# Side-chain swaps in a minibinder against a YlxP-like protein

The target is a bacterial YlxP-like protein.

Target sequence: MIIGASEFRLRITGARSLKEKRKTLKSLKDRVSKMNISVAEVDDQDKWQAATLAFAVVSNDTGYINSILDRVARYLTDYPDIELVDCQTEIIHI

Starting binder sequence: SLPKAIEDAADNYKEKSKDKKFQQTLRDIGNSLLAQIKKSTGLVRLIYVFLAVFVNALIEDAEAPDGILTDEQIDKILKILKKVVAKLKAQ

Predicted starting complex, target first:
Amino acid sequence: MIIGASEFRLRITGARSLKEKRKTLKSLKDRVSKMNISVAEVDDQDKWQAATLAFAVVSNDTGYINSILDRVARYLTDYPDIELVDCQTEIIHI
Amino acid sequence: SLPKAIEDAADNYKEKSKDKKFQQTLRDIGNSLLAQIKKSTGLVRLIYVFLAVFVNALIEDAEAPDGILTDEQIDKILKILKKVVAKLKAQ
Repeated sequence: MIIGASEFRLRITGARSLKEKRKTLKSLKDRVSKMNISVAEVDDQDKWQAATLAFAVVSNDTGYINSILDRVARYLTDYPDIELVDCQTEIIHI
Repeated sequence: SLPKAIEDAADNYKEKSKDKKFQQTLRDIGNSLLAQIKKSTGLVRLIYVFLAVFVNALIEDAEAPDGILTDEQIDKILKILKKVVAKLKAQ
């Protein structure tokens, strides 16, 4: 069993409050959930212009894992009012 | 301990997912995982990140009135949590 995870540090340029940030993140999370991947905010919960999102996917196929994480990275890069500051990806065999 | 709390939650999820006290236990586990991520580096931190992502999926399913995960998705997540916790305990 193989687990792939990517962490994305985001700047949320359109948010003017934590409530607006949470609305933006919920819309993003709902869209990403259709890609067979799990997501959570793992840092910056108290900041409205920043978010650190972790994505995880489990498969027996490393190529599939890389393809899903690449799709998420491209989606976040093109998402309006969000700037991708940094990305870190790791793959673990269990 | 946090590893034991996760294992107990995984064992009880199917019976207790709609119990409000159990849902609070899941949220407490989630918050503890976030705290561990901030204190950890390297492989140990990555393991906590995996646990946080999958625990959050269960929290969202439990708090949704009709759920959002299928039984097969829940079973998969519960197995993943136990395997990842086992890797954490081996550190």

Every effect described here comes from comparing predicted interfaces, so structures and outcomes alike are computed, not measured.

## R to Y at position 45

Q: In the starting binder, our first working design, R45 on helix 3 forms a salt bridge with target E7. What happens with tyrosine there?

A: The swap is predicted to diminish binding, so R45 stays. The tyrosine cannot be placed reliably, but losing the positive charge opposite E7 is a plausible cost.

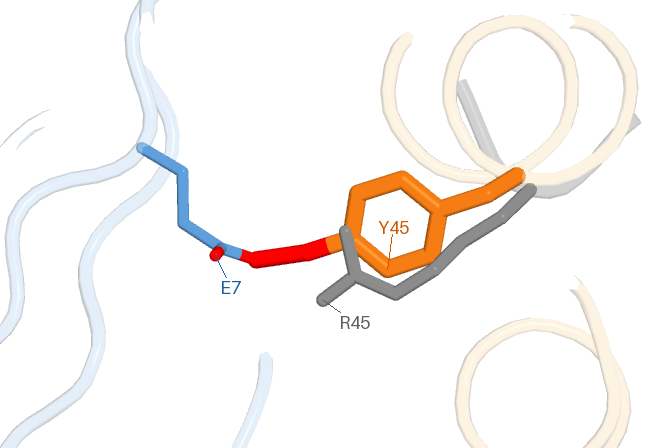
R to Y at position 45 beside target E7, with the old side chain gray, the new one orange and target residues blue. Dashes in these pictures mark polar contacts in a single prediction; the text counts only contacts that most of the models share.

## I to A at position 80

Q: Binder I80, on helix 4, rests against target M1 and V58. How does the smaller alanine fare?

A: Computed binding goes up sharply, and this variant becomes the working design. A80 only grazes target M1, I3 and V58. Elsewhere, binder F54 reaches target I3, binder K79 meets target M1, and binder Q73 hydrogen-bonds to target N36, although binder F50 leaves target G4. Removing bulk probably lets the helix settle closer.

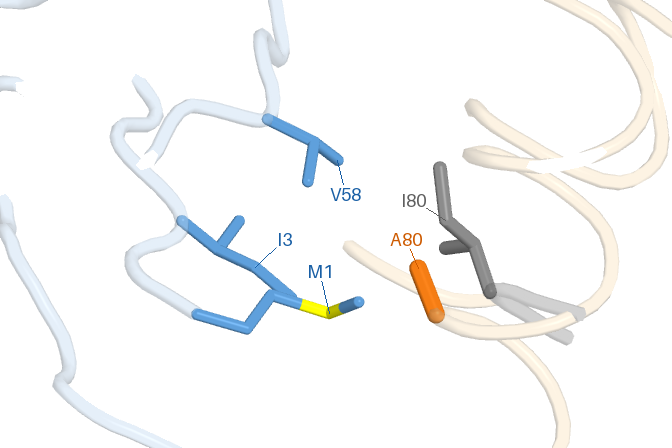
I to A at position 80, with target M1, I3 and V58.

## A to T at position 57

Q: Binder A57, on helix 3, lies just within reach of target S38. What does threonine do here?

A: The swap is computed to be unfavorable and is dropped. T57 does hydrogen-bond to S38, but that may not repay the cost of fitting a branched, polar side chain into this part of the helix.

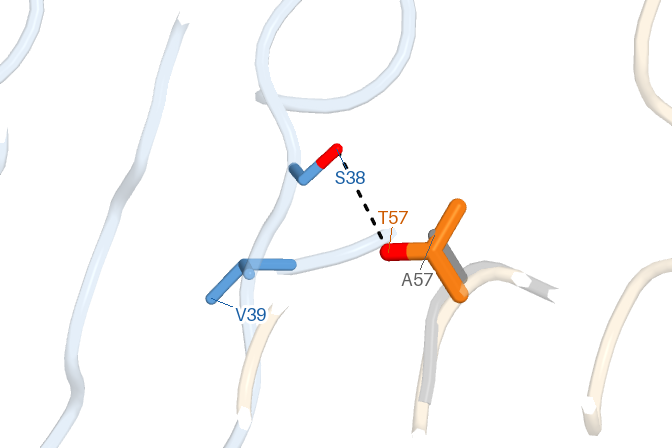
A to T at position 57, with target S38 and V39.

## R to K at position 45

Q: Binder R45 pairs with target E7. What if lysine supplies the positive charge?

A: This is expected to reduce affinity greatly, and arginine remains. K45 still bridges to E7, but binder L46, F54 and Q73 lose their respective contacts with target I92, I3 and N36. Taken with the tyrosine variant, this suggests that arginine's reach and shape matter along with its charge.

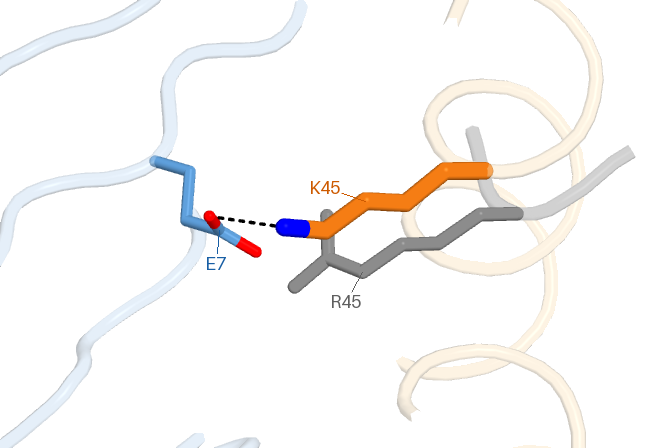
R to K at position 45, with target E7.

## V to L at position 84

Q: On helix 4, binder V84 only brushes target I3 and I94. What comes of lengthening it to leucine?

A: Leucine is predicted to stabilize the complex substantially and joins the working design. It sits against both isoleucines, apparently filling a hydrophobic gap that valine leaves open. Binder F54 also gains contact with target S38, while binder L46 parts from target I92.

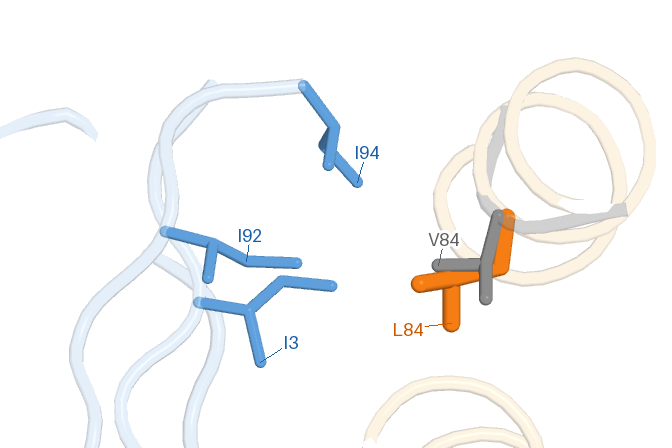
V to L at position 84, with target I3, I92 and I94.

## K to T at position 76

Q: Binder K76, on helix 4, lies against target V58. How does threonine compare?

A: Computed binding is essentially unchanged, so K76 stays. Threonine also touches V58, which suggests that this contact needs neither lysine's length nor its charge.

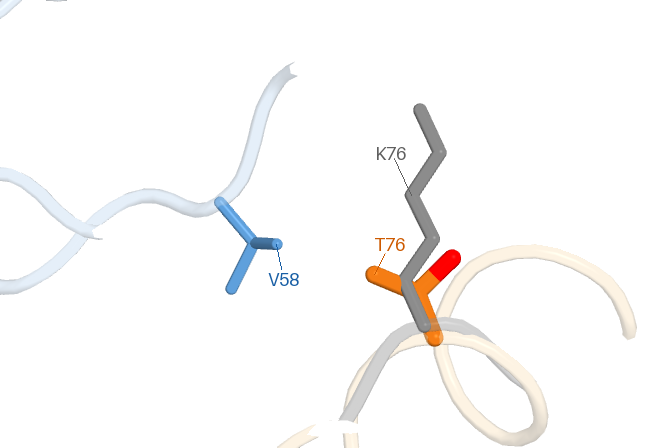
K to T at position 76, with target V58.

## V to N at position 49

Q: Binder V49, on helix 3, makes glancing contact with target E7 and A54. What follows from a swap to polar asparagine?

A: The variant is predicted to destabilize the complex severely and is set aside. N49 hydrogen-bonds to E7 and leans on A54, and binder R45 gains a salt bridge to target D43. However, binder F54 loses target S38 and binder L84 loses target I94. The lost packing and the cost of partly burying an amide may outweigh the new polar contacts.

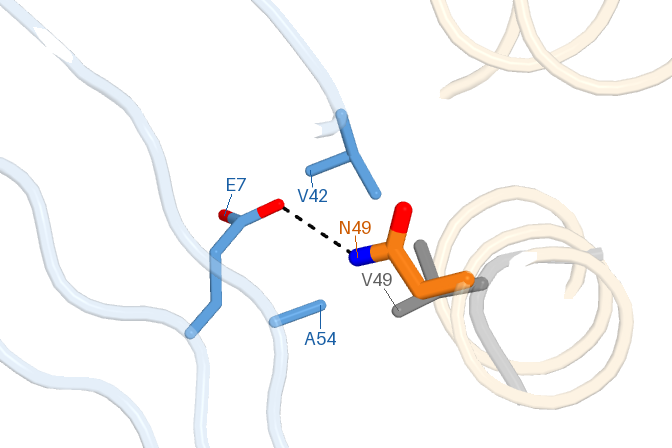
V to N at position 49, with target E7, V42 and A54.

## V to I at position 53

Q: Binder V53, on helix 3, nestles among target strand residues S38, V39, A54 and A56. What does isoleucine's extra carbon do?

A: Computed binding goes down steeply, so valine is retained. I53 keeps those neighbors and adds target F55, so lost contacts do not explain the drop. Perhaps valine already fills the space and isoleucine crowds it.

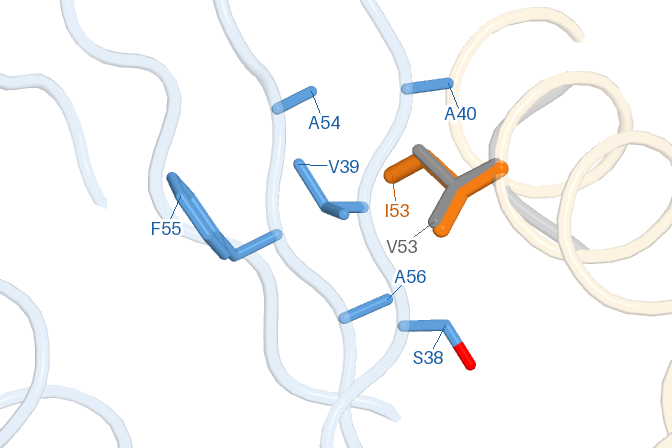
V to I at position 53, with target S38, V39, A40, A54, F55 and A56.

## L to A at position 34

Q: From helix 2, binder L34 covers target V42. What is the effect of trimming it to alanine?

A: The swap is computed to be highly unfavorable and is not kept. A34 no longer reaches V42 and only skims target Q45, probably leaving a hydrophobic patch less well covered.

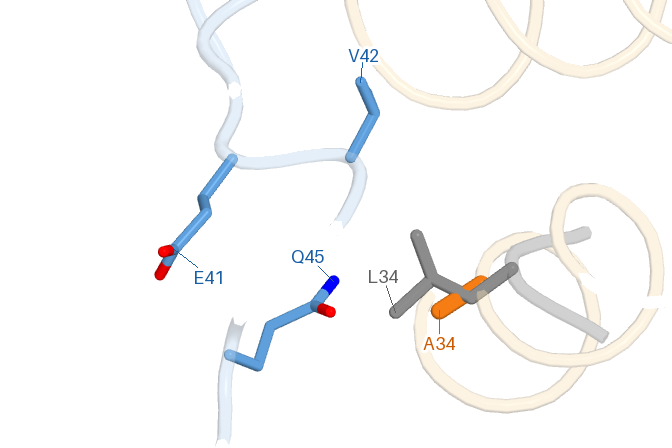
L to A at position 34, with target E41, V42 and Q45.

## F to I at position 50

Q: Binder F50, on helix 3, contacts target I3, A5 and I92. How does isoleucine do in place of the ring?

A: It is expected to enhance affinity and enters the working design. I50 touches the same target residues, while binder F54 loses target I3. The contacts do not explain the gain, though the smaller aliphatic side chain may fit this patch with less strain.

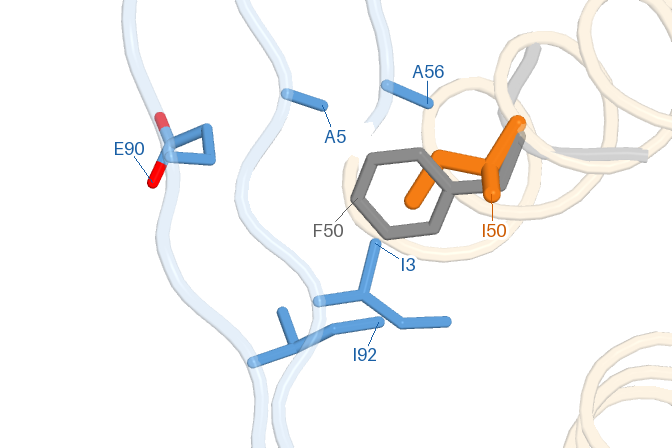
F to I at position 50, with target I3, A5, A56, E90 and I92.

## K to E at position 79

Q: Binder K79, on helix 4, leans on target M1. Does reversing its charge matter?

A: Predicted binding holds about level, and K79 remains. Glutamate meets M1 too, so the contact probably relies on the carbon stem that both side chains have.

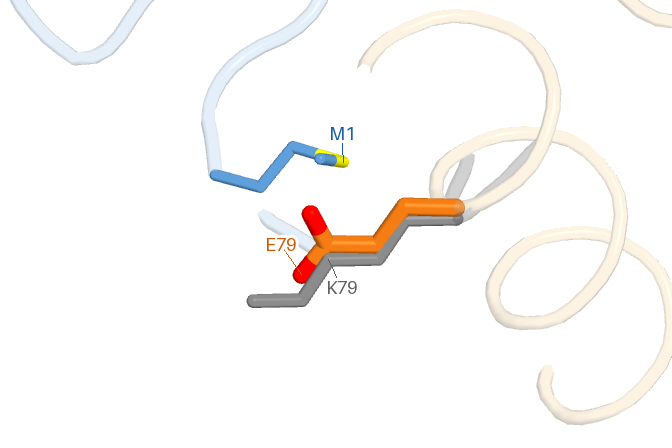
K to E at position 79, with target M1.

## L to R at position 46

Q: Binder L46, on helix 3, sits against target E90. What does arginine change?

A: The swap is computed to be roughly neutral and is left out. R46 keeps the contact and adds a salt bridge to E90, but binder I50 loses target I92. The gain and the loss may cancel.

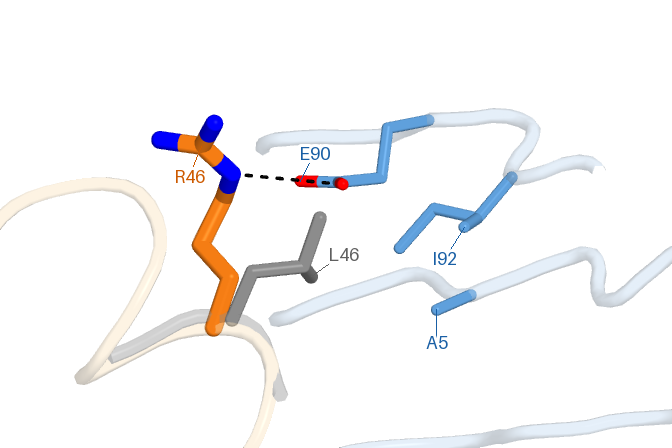
L to R at position 46, with target A5, E90 and I92.

## A to F at position 52

Q: Binder A52, on helix 3, scarcely reaches target A40 and V42. What happens with a bulky phenylalanine?

A: Expected affinity hardly moves, so alanine stays. F52 lies against both residues and binder K83 meets target M1, but binder N56 loses its hydrogen bond to the backbone of target V39. That loss may offset the added packing.

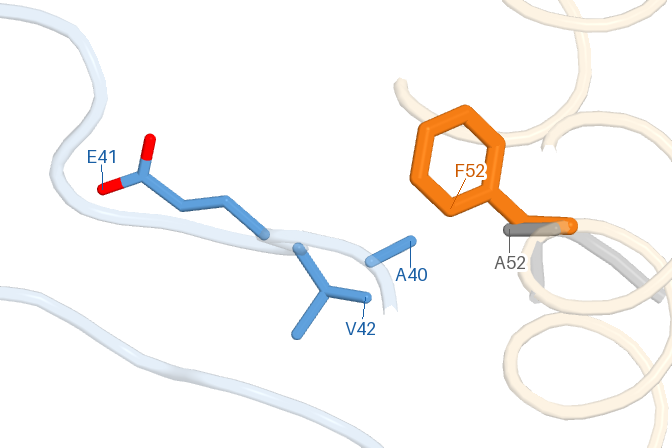
A to F at position 52, with target A40, E41 and V42.

## A to L at position 52

Q: With binder A52 still just grazing target A40 and V42, how does leucine fare?

A: The complex is predicted to be about as stable as before, and the working design is unchanged. L52 makes fuller contact with V42. Both variants suggest that extra hydrophobic bulk here brings little net benefit.

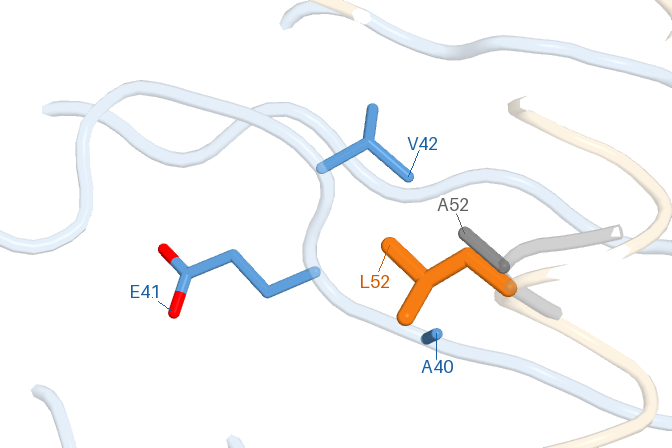
A to L at position 52, with target A40, E41 and V42.

## Q to R at position 73

Q: Binder Q73, on helix 4, hydrogen-bonds to N36 in a target loop. What results from a swap to arginine?

A: Computed binding stays much the same, and Q73 is kept. R73 lies along target N36 and hydrogen-bonds to it, to target S38 and to the backbone of target I37. These bonds may do little more than replace bonds to water.

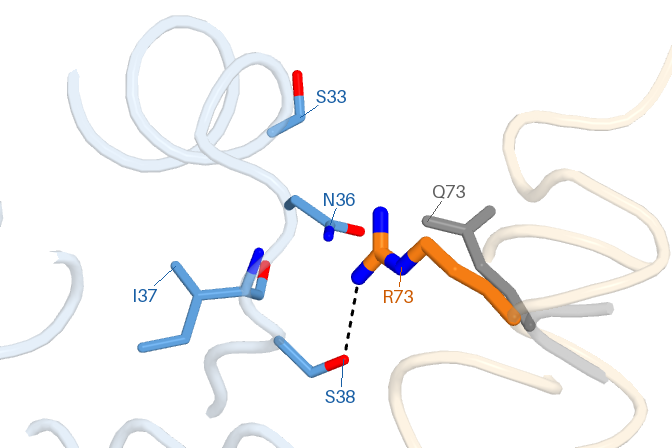
Q to R at position 73, with target S33, N36, I37 and S38.

## K to M at position 76

Q: In the current working design, binder K76 only lightly touches target M1 and V58. What does uncharged methionine do?

A: No appreciable change in affinity is expected, and the swap is not adopted. M76 settles against target M1, V58 and S59, while binder Q73 loses its hydrogen bond to target N36. As with threonine, the position seems tolerant.

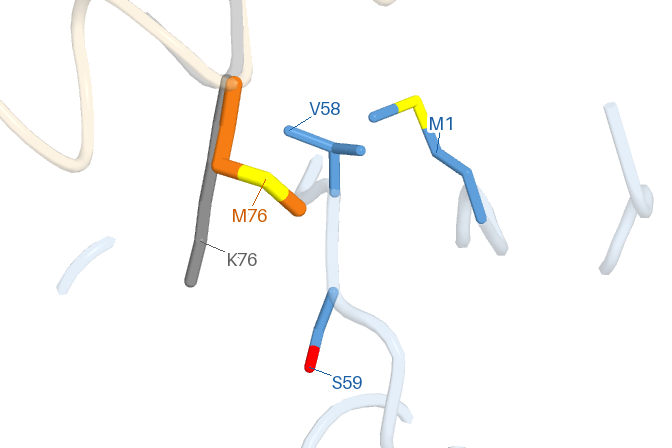
K to M at position 76, with target M1, V58 and S59.

## The final design

The best design overall carries I to A at position 80, V to L at position 84 and F to I at position 50. Together these swaps are predicted to boost binding greatly over the start, and the interface is modelled with confidence.

Final binder sequence: SLPKAIEDAADNYKEKSKDKKFQQTLRDIGNSLLAQIKKSTGLVRLIYVILAVFVNALIEDAEAPDGILTDEQIDKILKALKKLVAKLKAQ

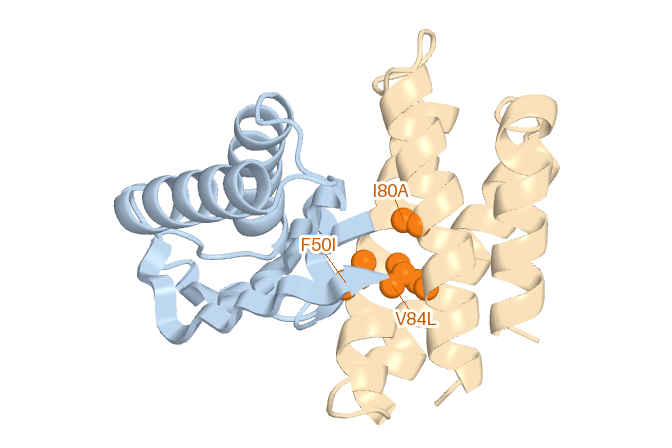
The whole final complex, with the target pale blue, the binder pale orange and the side chains that differ from the start as orange spheres.

## What this target wants from a binder

The predictions favor hydrophobic side chains sized to fit the target's strands. On the binder, that means valine at 53 against target S38, V39, A54 and A56, isoleucine at 50 against target I3, A5 and I92, leucine at 84 against target I3 and I94, and leucine at 34 over target V42. They also favor a small alanine at binder position 80, and arginine at 45 opposite target E7.

Binder I37 and F54 add packing, and binder N56 bonds to the target backbone, though no variant tests these positions. The swaps tried at binder positions 46, 52, 73, 76 and 79 make little predicted difference, even when they add contacts.

In the binder, the predictions argue against isoleucine at 53 or 80, alanine at 34, and lysine or tyrosine at 45. They also disfavor asparagine at 49 and threonine at 57, where the nonpolar valine and alanine fare better despite making no side-chain hydrogen bond.